Target, histidinol-phosphate aminotransferase from Enterobacterales (possibly a single domain): MDAALASLHDDAFVTYSKKSNDTSRQILLQALDALNLDYLPSEANFVFFKLNTPLAAFQQQMKQAGILVGRAFPPADDWCRISLGTPQEMTFVAHTLKQFRSQKQL

Starting binder, a 118-residue nanobody, numbered sequentially: QVQLQESGGGLVQAGGSLRLSCAASGTVYIIMRFGWYRQAPGKEREFVATIGRLGSTEYADSVKGRFTISRDNAKNTVYLQMNSLKPEDTAVYYCAVRVIGREIFDYWGQGTQVTVSS

Modelled complex:
Amino acid sequence: MDAALASLHDDAFVTYSKKSNDTSRQILLQALDALNLDYLPSEANFVFFKLNTPLAAFQQQMKQAGILVGRAFPPADDWCRISLGTPQEMTFVAHTLKQFRSQKQL
Amino acid sequence: QVQLQESGGGLVQAGGSLRLSCAASGTVYIIMRFGWYRQAPGKEREFVATIGRLGSTEYADSVKGRFTISRDNAKNTVYLQMNSLKPEDTAVYYCAVRVIGREIFDYWGQGTQVTVSS
């Protein structure tokens, strides 16, 4: 197996994954920014953001919408963790958050 | 604590333009949102525009299309470009800041007067 070919393949895959992850992060962060929620700057594959409502209630609402979210800083109950999915998945998450706000659930 | 200093107010003819600035200084905090509010004599303070850390904006209906809010995060400064000014835009303009961890605008400037003559 040619080491140069393997290297090029790995670089292209890493670049594609980083680009998709960056796009997904921006979709979610732009929604949080528009919703006037606190979020932490990060290059990680997840986003931490602060809720103004209890995390347990939010987790249940999100689960009913088909989205699993976590606790960012156990035992704190006001910071949520969302792992970044595909851009399409993050678009659905962003849409769901905006719907919750319009229904005064966020 | 955060101190806010507005500038750029003044007297301008109807149809003219002004650019307001507001620089934040003091204790280092992440400023999540800047806002501009205004108050005419004898009236309640009213919302004008707000901008989030990533550039999300909202405008009062009365200023949409004429005013543009922007921010420079490196300078902790917010701007309000006011075009096509009308006499009804006459007011004291206040900048406001919401920092990370807070739910409301806790910090306010002293205001800058904008007067639009016909």

The site comprised a target helix bearing Leu29, Gln30, Asp33 and Ala34, followed by Asn36 in a loop, Asp38 and Tyr39 in a strand, and Pro41 beyond. Every structure and every gain or loss described here was a computational estimate, not a measurement.

The first variant, I100V, shortened a binder CDR3 residue that lay against target Asp38. Binding-wise, it was predicted to be severely impaired. No reliable pose emerged, suggesting that the contact needed the full reach of isoleucine.

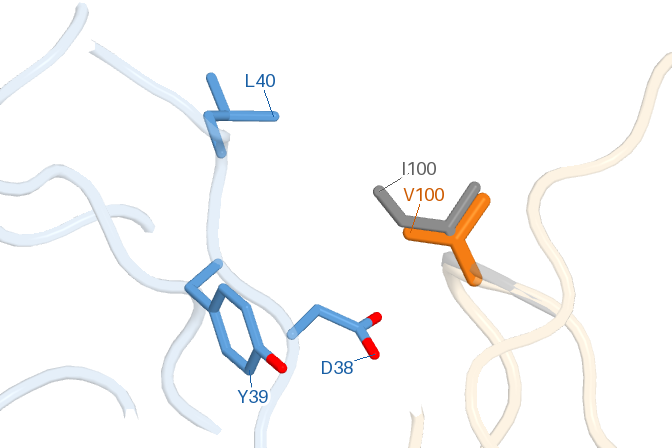
I100V near target Asp38, Tyr39 and Leu40, with the old side chain gray, the new one orange and target residues blue. Each close-up shows one of several predicted models, with close polar atoms joined by dashes; the discussion ignores those that don't recur across predictions.

R33H+I100R replaced the same isoleucine and the binder's CDR1 Arg33, which hydrogen-bonded to target Asn36 and the Asp33 backbone. With these changes, predicted affinity fell sharply. The complex could not be modelled with confidence. Histidine may have been too short for arginine's bonds, but neither change was tested alone.

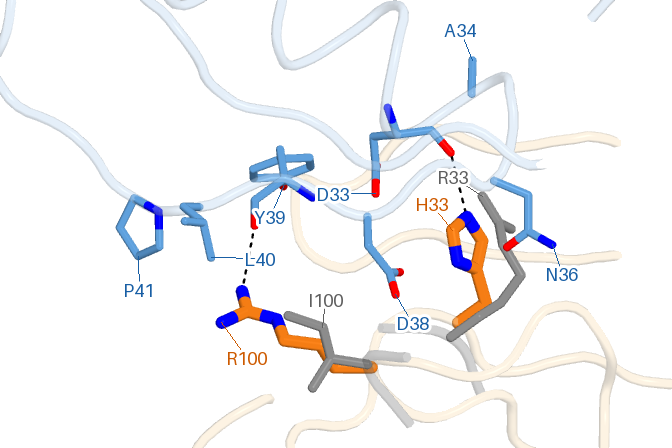
R33H+I100R with target Asp33, Asn36 and Asp38.

G55N+E58N altered CDR2, where Gly55 made a backbone hydrogen bond to target Asp33 and Glu58 had no persistent contact. Recognition of the target was predicted to improve, and this variant became the current lead. Asn55 only grazed Asp33 and Asn58 stayed off the target, so contacts did not explain the gain. Shedding a negative charge may have suited a site containing two aspartates.

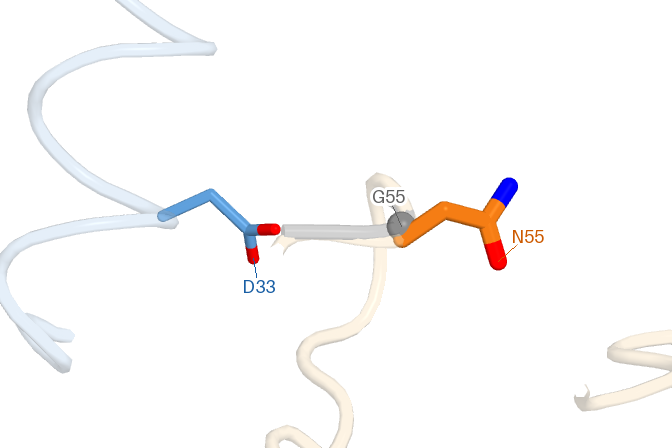
G55N beside target Asp33.

R53Y+I100L+F105R changed binder Arg53, whose backbone bonded to target Asp33, together with Ile100 and the non-contacting Phe105. Introducing these changes greatly lowered predicted affinity. Tyr53 kept the backbone bond and reached target Pro41, but Leu100 left Asp38 and merely brushed Tyr39, Leu40 and Pro41. Its different branching may have fitted poorly, although bonds also shifted elsewhere.

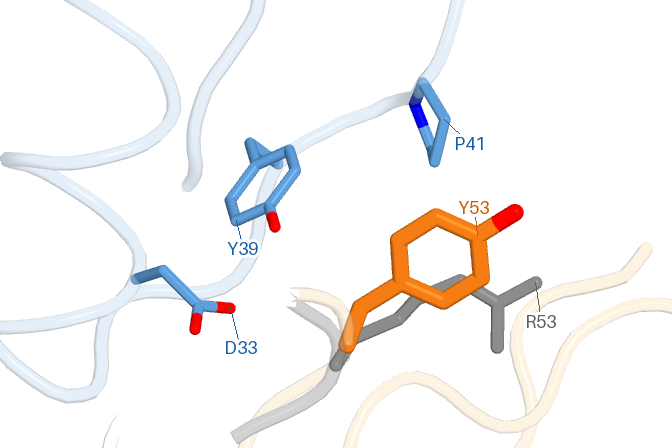
R53Y with target Asp33, Tyr39 and Pro41.

V28T+R53Y+F105R repeated two of those changes, kept Ile100, and replaced Val28, which had no stable target contact. Owing to this combination, the modelled complex strengthened, and it became the current lead. Tyr53 again rested on Pro41, a favorable pairing of aromatic and proline rings, while Thr28 and Arg105 made no lasting contact. Binder Arg33 gained a salt bridge to target Asp38 and a bond to the Asn36 backbone, and binder Ser56 bonded to the Ala34 backbone, as several earlier hydrogen bonds disappeared. No single change could be credited, but the contrast with the previous variant cast suspicion on I100L.

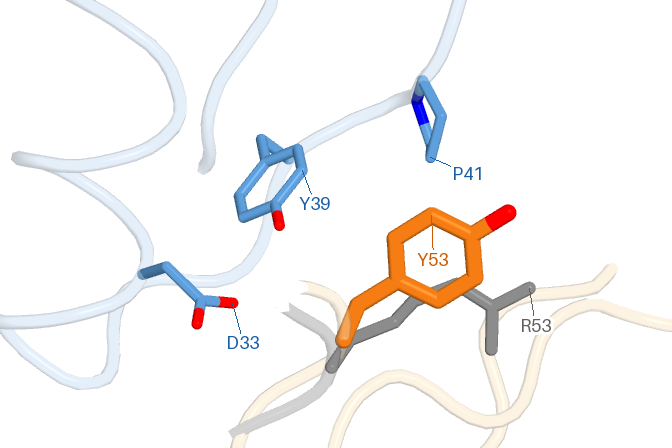
R53Y shown against target Asp33, Tyr39 and Pro41.

M32Y+L54E was built from this lead, in which binder Met32 lay on target Asp38 and Tyr39, and binder Leu54 nestled among Leu29, Gln30, Asp33 and Tyr39. It was predicted to be much the weaker binder and gave no dependable pose. Glutamate probably suited a partly nonpolar patch beside Asp33 badly, and tyrosine may have crowded the strand.

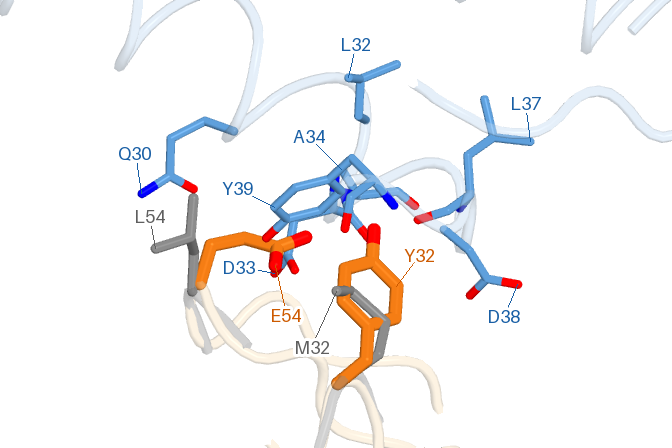
M32Y+L54E laid onto the earlier design's pose, with target Gln30, Asp33, Asp38 and Tyr39.

I30Y+Y53H+L54R replaced binder Ile30 and Tyr53, which met target Pro41 lightly and closely, respectively, along with Leu54. In predicted binding, the variant was badly impaired. Its placement was uncertain. A charge at position 54 and a smaller ring at 53 could each have cost nonpolar packing.

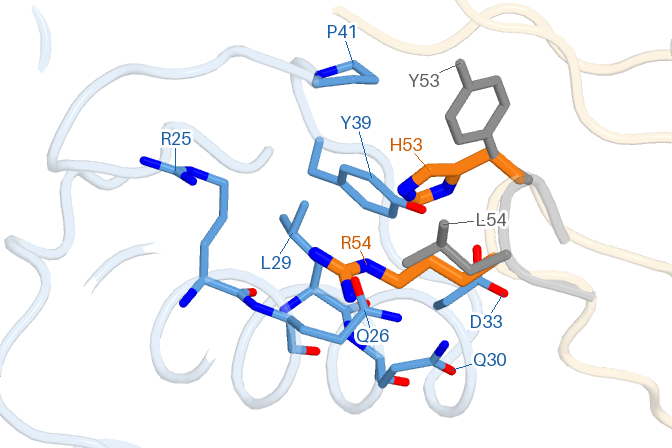
Y53H+L54R overlaid on the earlier design's pose, with target Leu29, Asp33, Tyr39 and Pro41.

I30L+Y53L+L54Y placed uncharged side chains at those same positions facing Pro41 and the helix. Affinity was expected to decrease steeply. Yet Leu30 and Leu53 both contacted Pro41, and Tyr54 retained leucine's partners. Binder Met32 lost its contact with Asp38, hinting at a subtly shifted fit, but the contacts did not account for so large a loss.

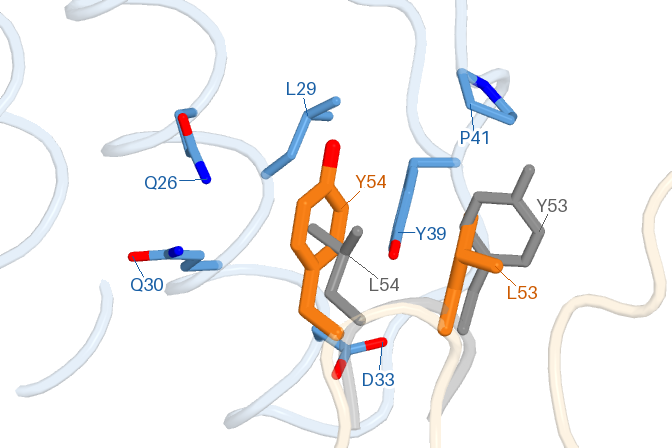
Y53L+L54Y among target Leu29, Gln30, Asp33, Tyr39 and Pro41.

D106T removed a CDR3 carboxylate that had no regular contact with the target. Modelled recognition improved, and the variant became the current lead. Thr106 also stayed clear of the target, but binder Arg98 now packed against its salt-bridge partner, Asp38. Removing a nearby negative charge may have freed the arginine or eased repulsion from the acidic site.

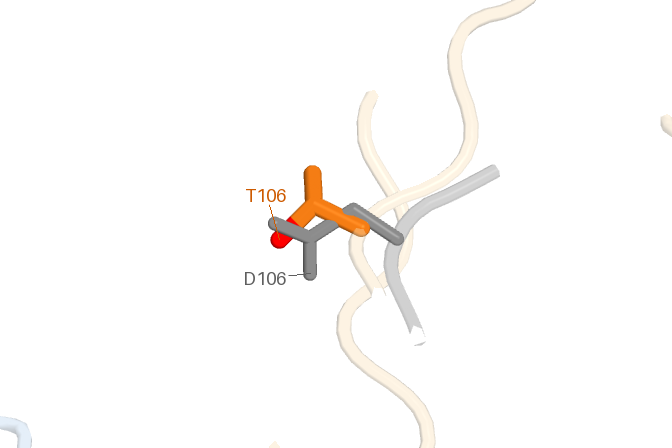
D106T, with no target residue near enough to be drawn.

Y53Q exchanged the binder ring lying on target Pro41 for a flexible amide. Introducing it cut predicted affinity substantially. Gln53 kept the backbone bond to Asp33 but left Pro41 for Tyr39, bonding to its backbone. Binder Met32 and Leu54 lost Tyr39, and Ile100 lost Asp38. New hydrogen bonds evidently did not compensate for the lost packing.

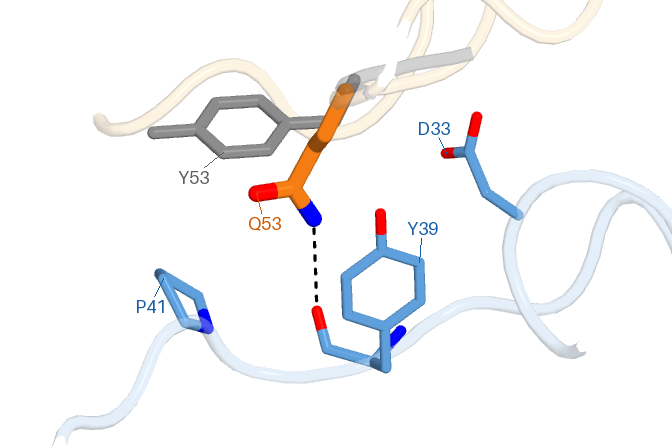
Y53Q with target Asp33, Tyr39 and Pro41.

L54E, now alone, replaced the leucine seated between the target helix and Tyr39. Owing to this change, the complex was computed to weaken greatly, and no credible pose remained. The change thus sufficed for a large loss without M32Y, probably because it removed hydrophobic contact and brought a carboxylate close to Asp33.

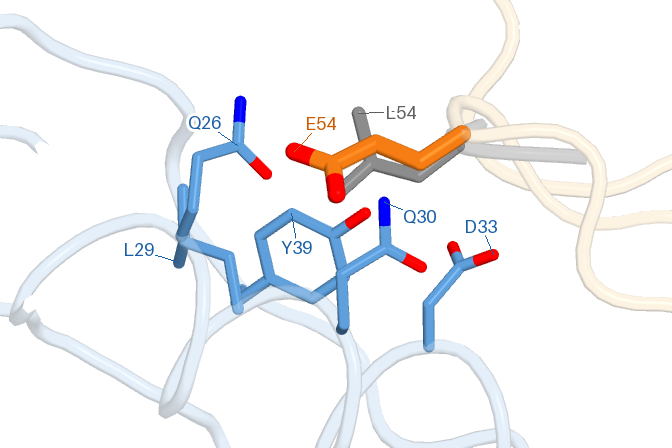
L54E placed on the earlier design's pose, with target Leu29, Gln30, Asp33 and Tyr39.

G52K added a long side chain where the binder's glycine just touched target Asp33. The variant was predicted to bind far more weakly than the current lead and could not be placed reliably. Although lysine offered a complementary charge, there was probably no room for it where CDR2 approached the helix.

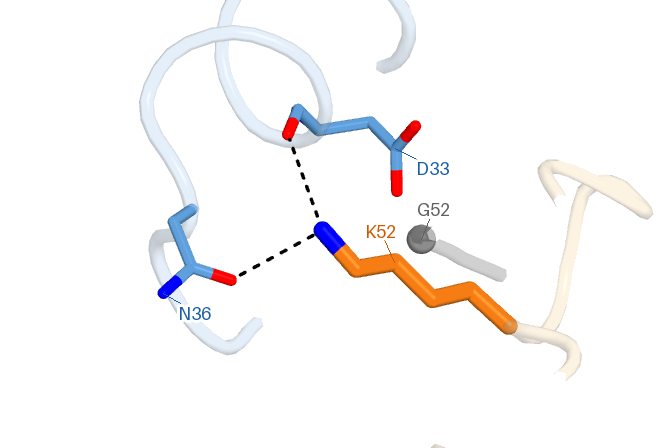
G52K near target Asp33 and Asn36.

M32N+N55G replaced the methionine on target Asp38 and Tyr39 and restored glycine at position 55, where the lead's backbone bonded to Asp33. Predicted binding was heavily impaired. Gly55 kept that bond, while Asn32 traded methionine's packing for a hydrogen bond to the Tyr39 backbone. Binder Arg33 lost its salt bridge to Asp38, and binder Ile104 lost contact with target Trp79. Poorer packing at position 32 was a plausible cause, though the reversion may have contributed.

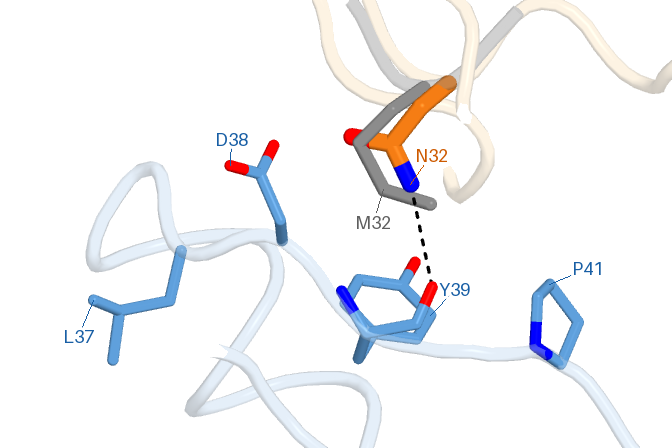
M32N with target Asp38, Tyr39 and Pro41.

Y53N+S56N+I104W altered the binder's tyrosine on Pro41, its serine hydrogen-bonded to Asp33 and Ala34, and its isoleucine against Asp38, Lys50 and Trp79. With all three changes, expected affinity dropped markedly, and the model found no convincing arrangement. Lost ring packing or added bulk at positions 56 and 104 could have been responsible.

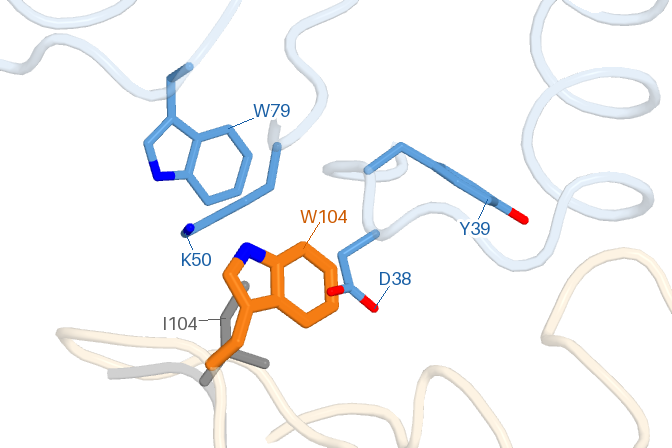
I104W superimposed on the earlier design's pose, with target Asp38, Lys50 and Trp79.

N55R+S56T+I100F enlarged two binder residues bonded to target Asp33 and the isoleucine on Asp38. Recognition was predicted to deteriorate severely. No trustworthy pose was obtained. Crowding was possible at either spot, and the result agreed with the losses in every other variant that replaced Ile100.

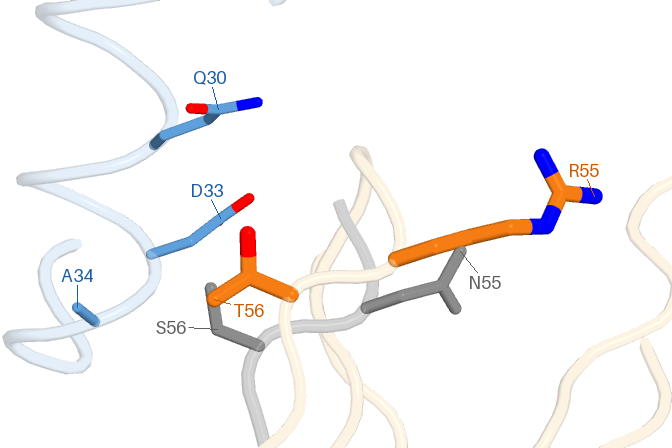
N55R+S56T beside target Gln30, Asp33 and Ala34.

G52F+Y53E+R98I changed the binder's glycine beside Asp33, its tyrosine on Pro41, and the arginine paired with Asp38. Introducing them lowered computed affinity drastically and left the pose undetermined. Bulk at position 52, an acid at 53 and removal of the salt bridge were all plausible, inseparable causes.

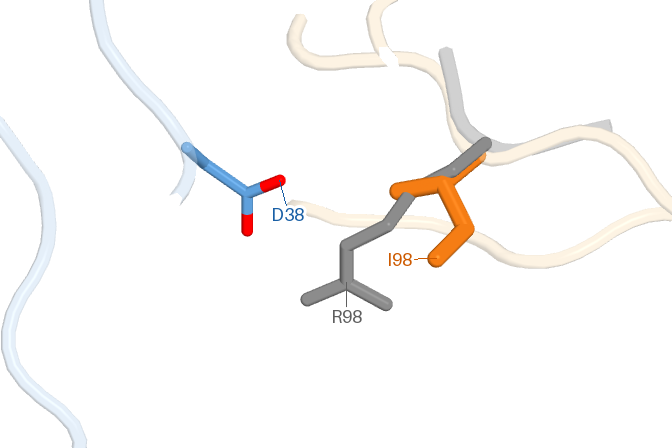
R98I set on the earlier design's pose, with target Asp38.

The best design carried V28T+R53Y+G55N+E58N+F105R+D106T. It had a confidently modelled interface and was predicted to bind far better than the starting nanobody.

Final sequence: QVQLQESGGGLVQAGGSLRLSCAASGTTYIIMRFGWYRQAPGKEREFVATIGYLNSTNYADSVKGRFTISRDNAKNTVYLQMNSLKPEDTAVYYCAVRVIGREIRTYWGQGTQVTVSS

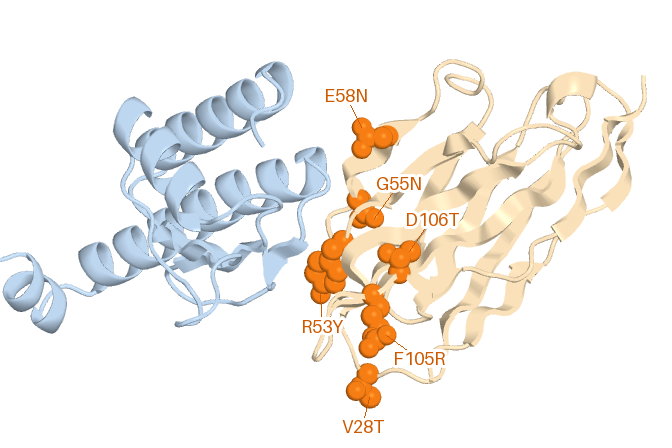
The final complex, with the target pale blue, the binder pale orange and side chains differing from the start as orange spheres.

Overall, the predictions favored a binder that gripped both of the target's central aspartates and packed closely around them. Target Asp33 was held by the backbone of binder residues 53 to 56 and by the small hydroxyl side chain of Ser56, with glycine at 52 apparently leaving room for the approach. Target Asp38 was met by the positive charges of Arg33 and Arg98, and flanked by Met32, Ile100 and Ile104. The preferred packing came from leucine at 54 against Leu29 and Tyr39, tyrosine at 53 on Pro41, and specifically isoleucine at 100.

The predictions disfavored an acid at 54, a large side chain at 52, shortening Ile100, and exchanging packing at 53, and possibly 32, for hydrogen bonds. Every improved variant also removed an acid or added a base away from the direct contacts, so a less negative binder appeared to be favored, although only D106T tested this on its own.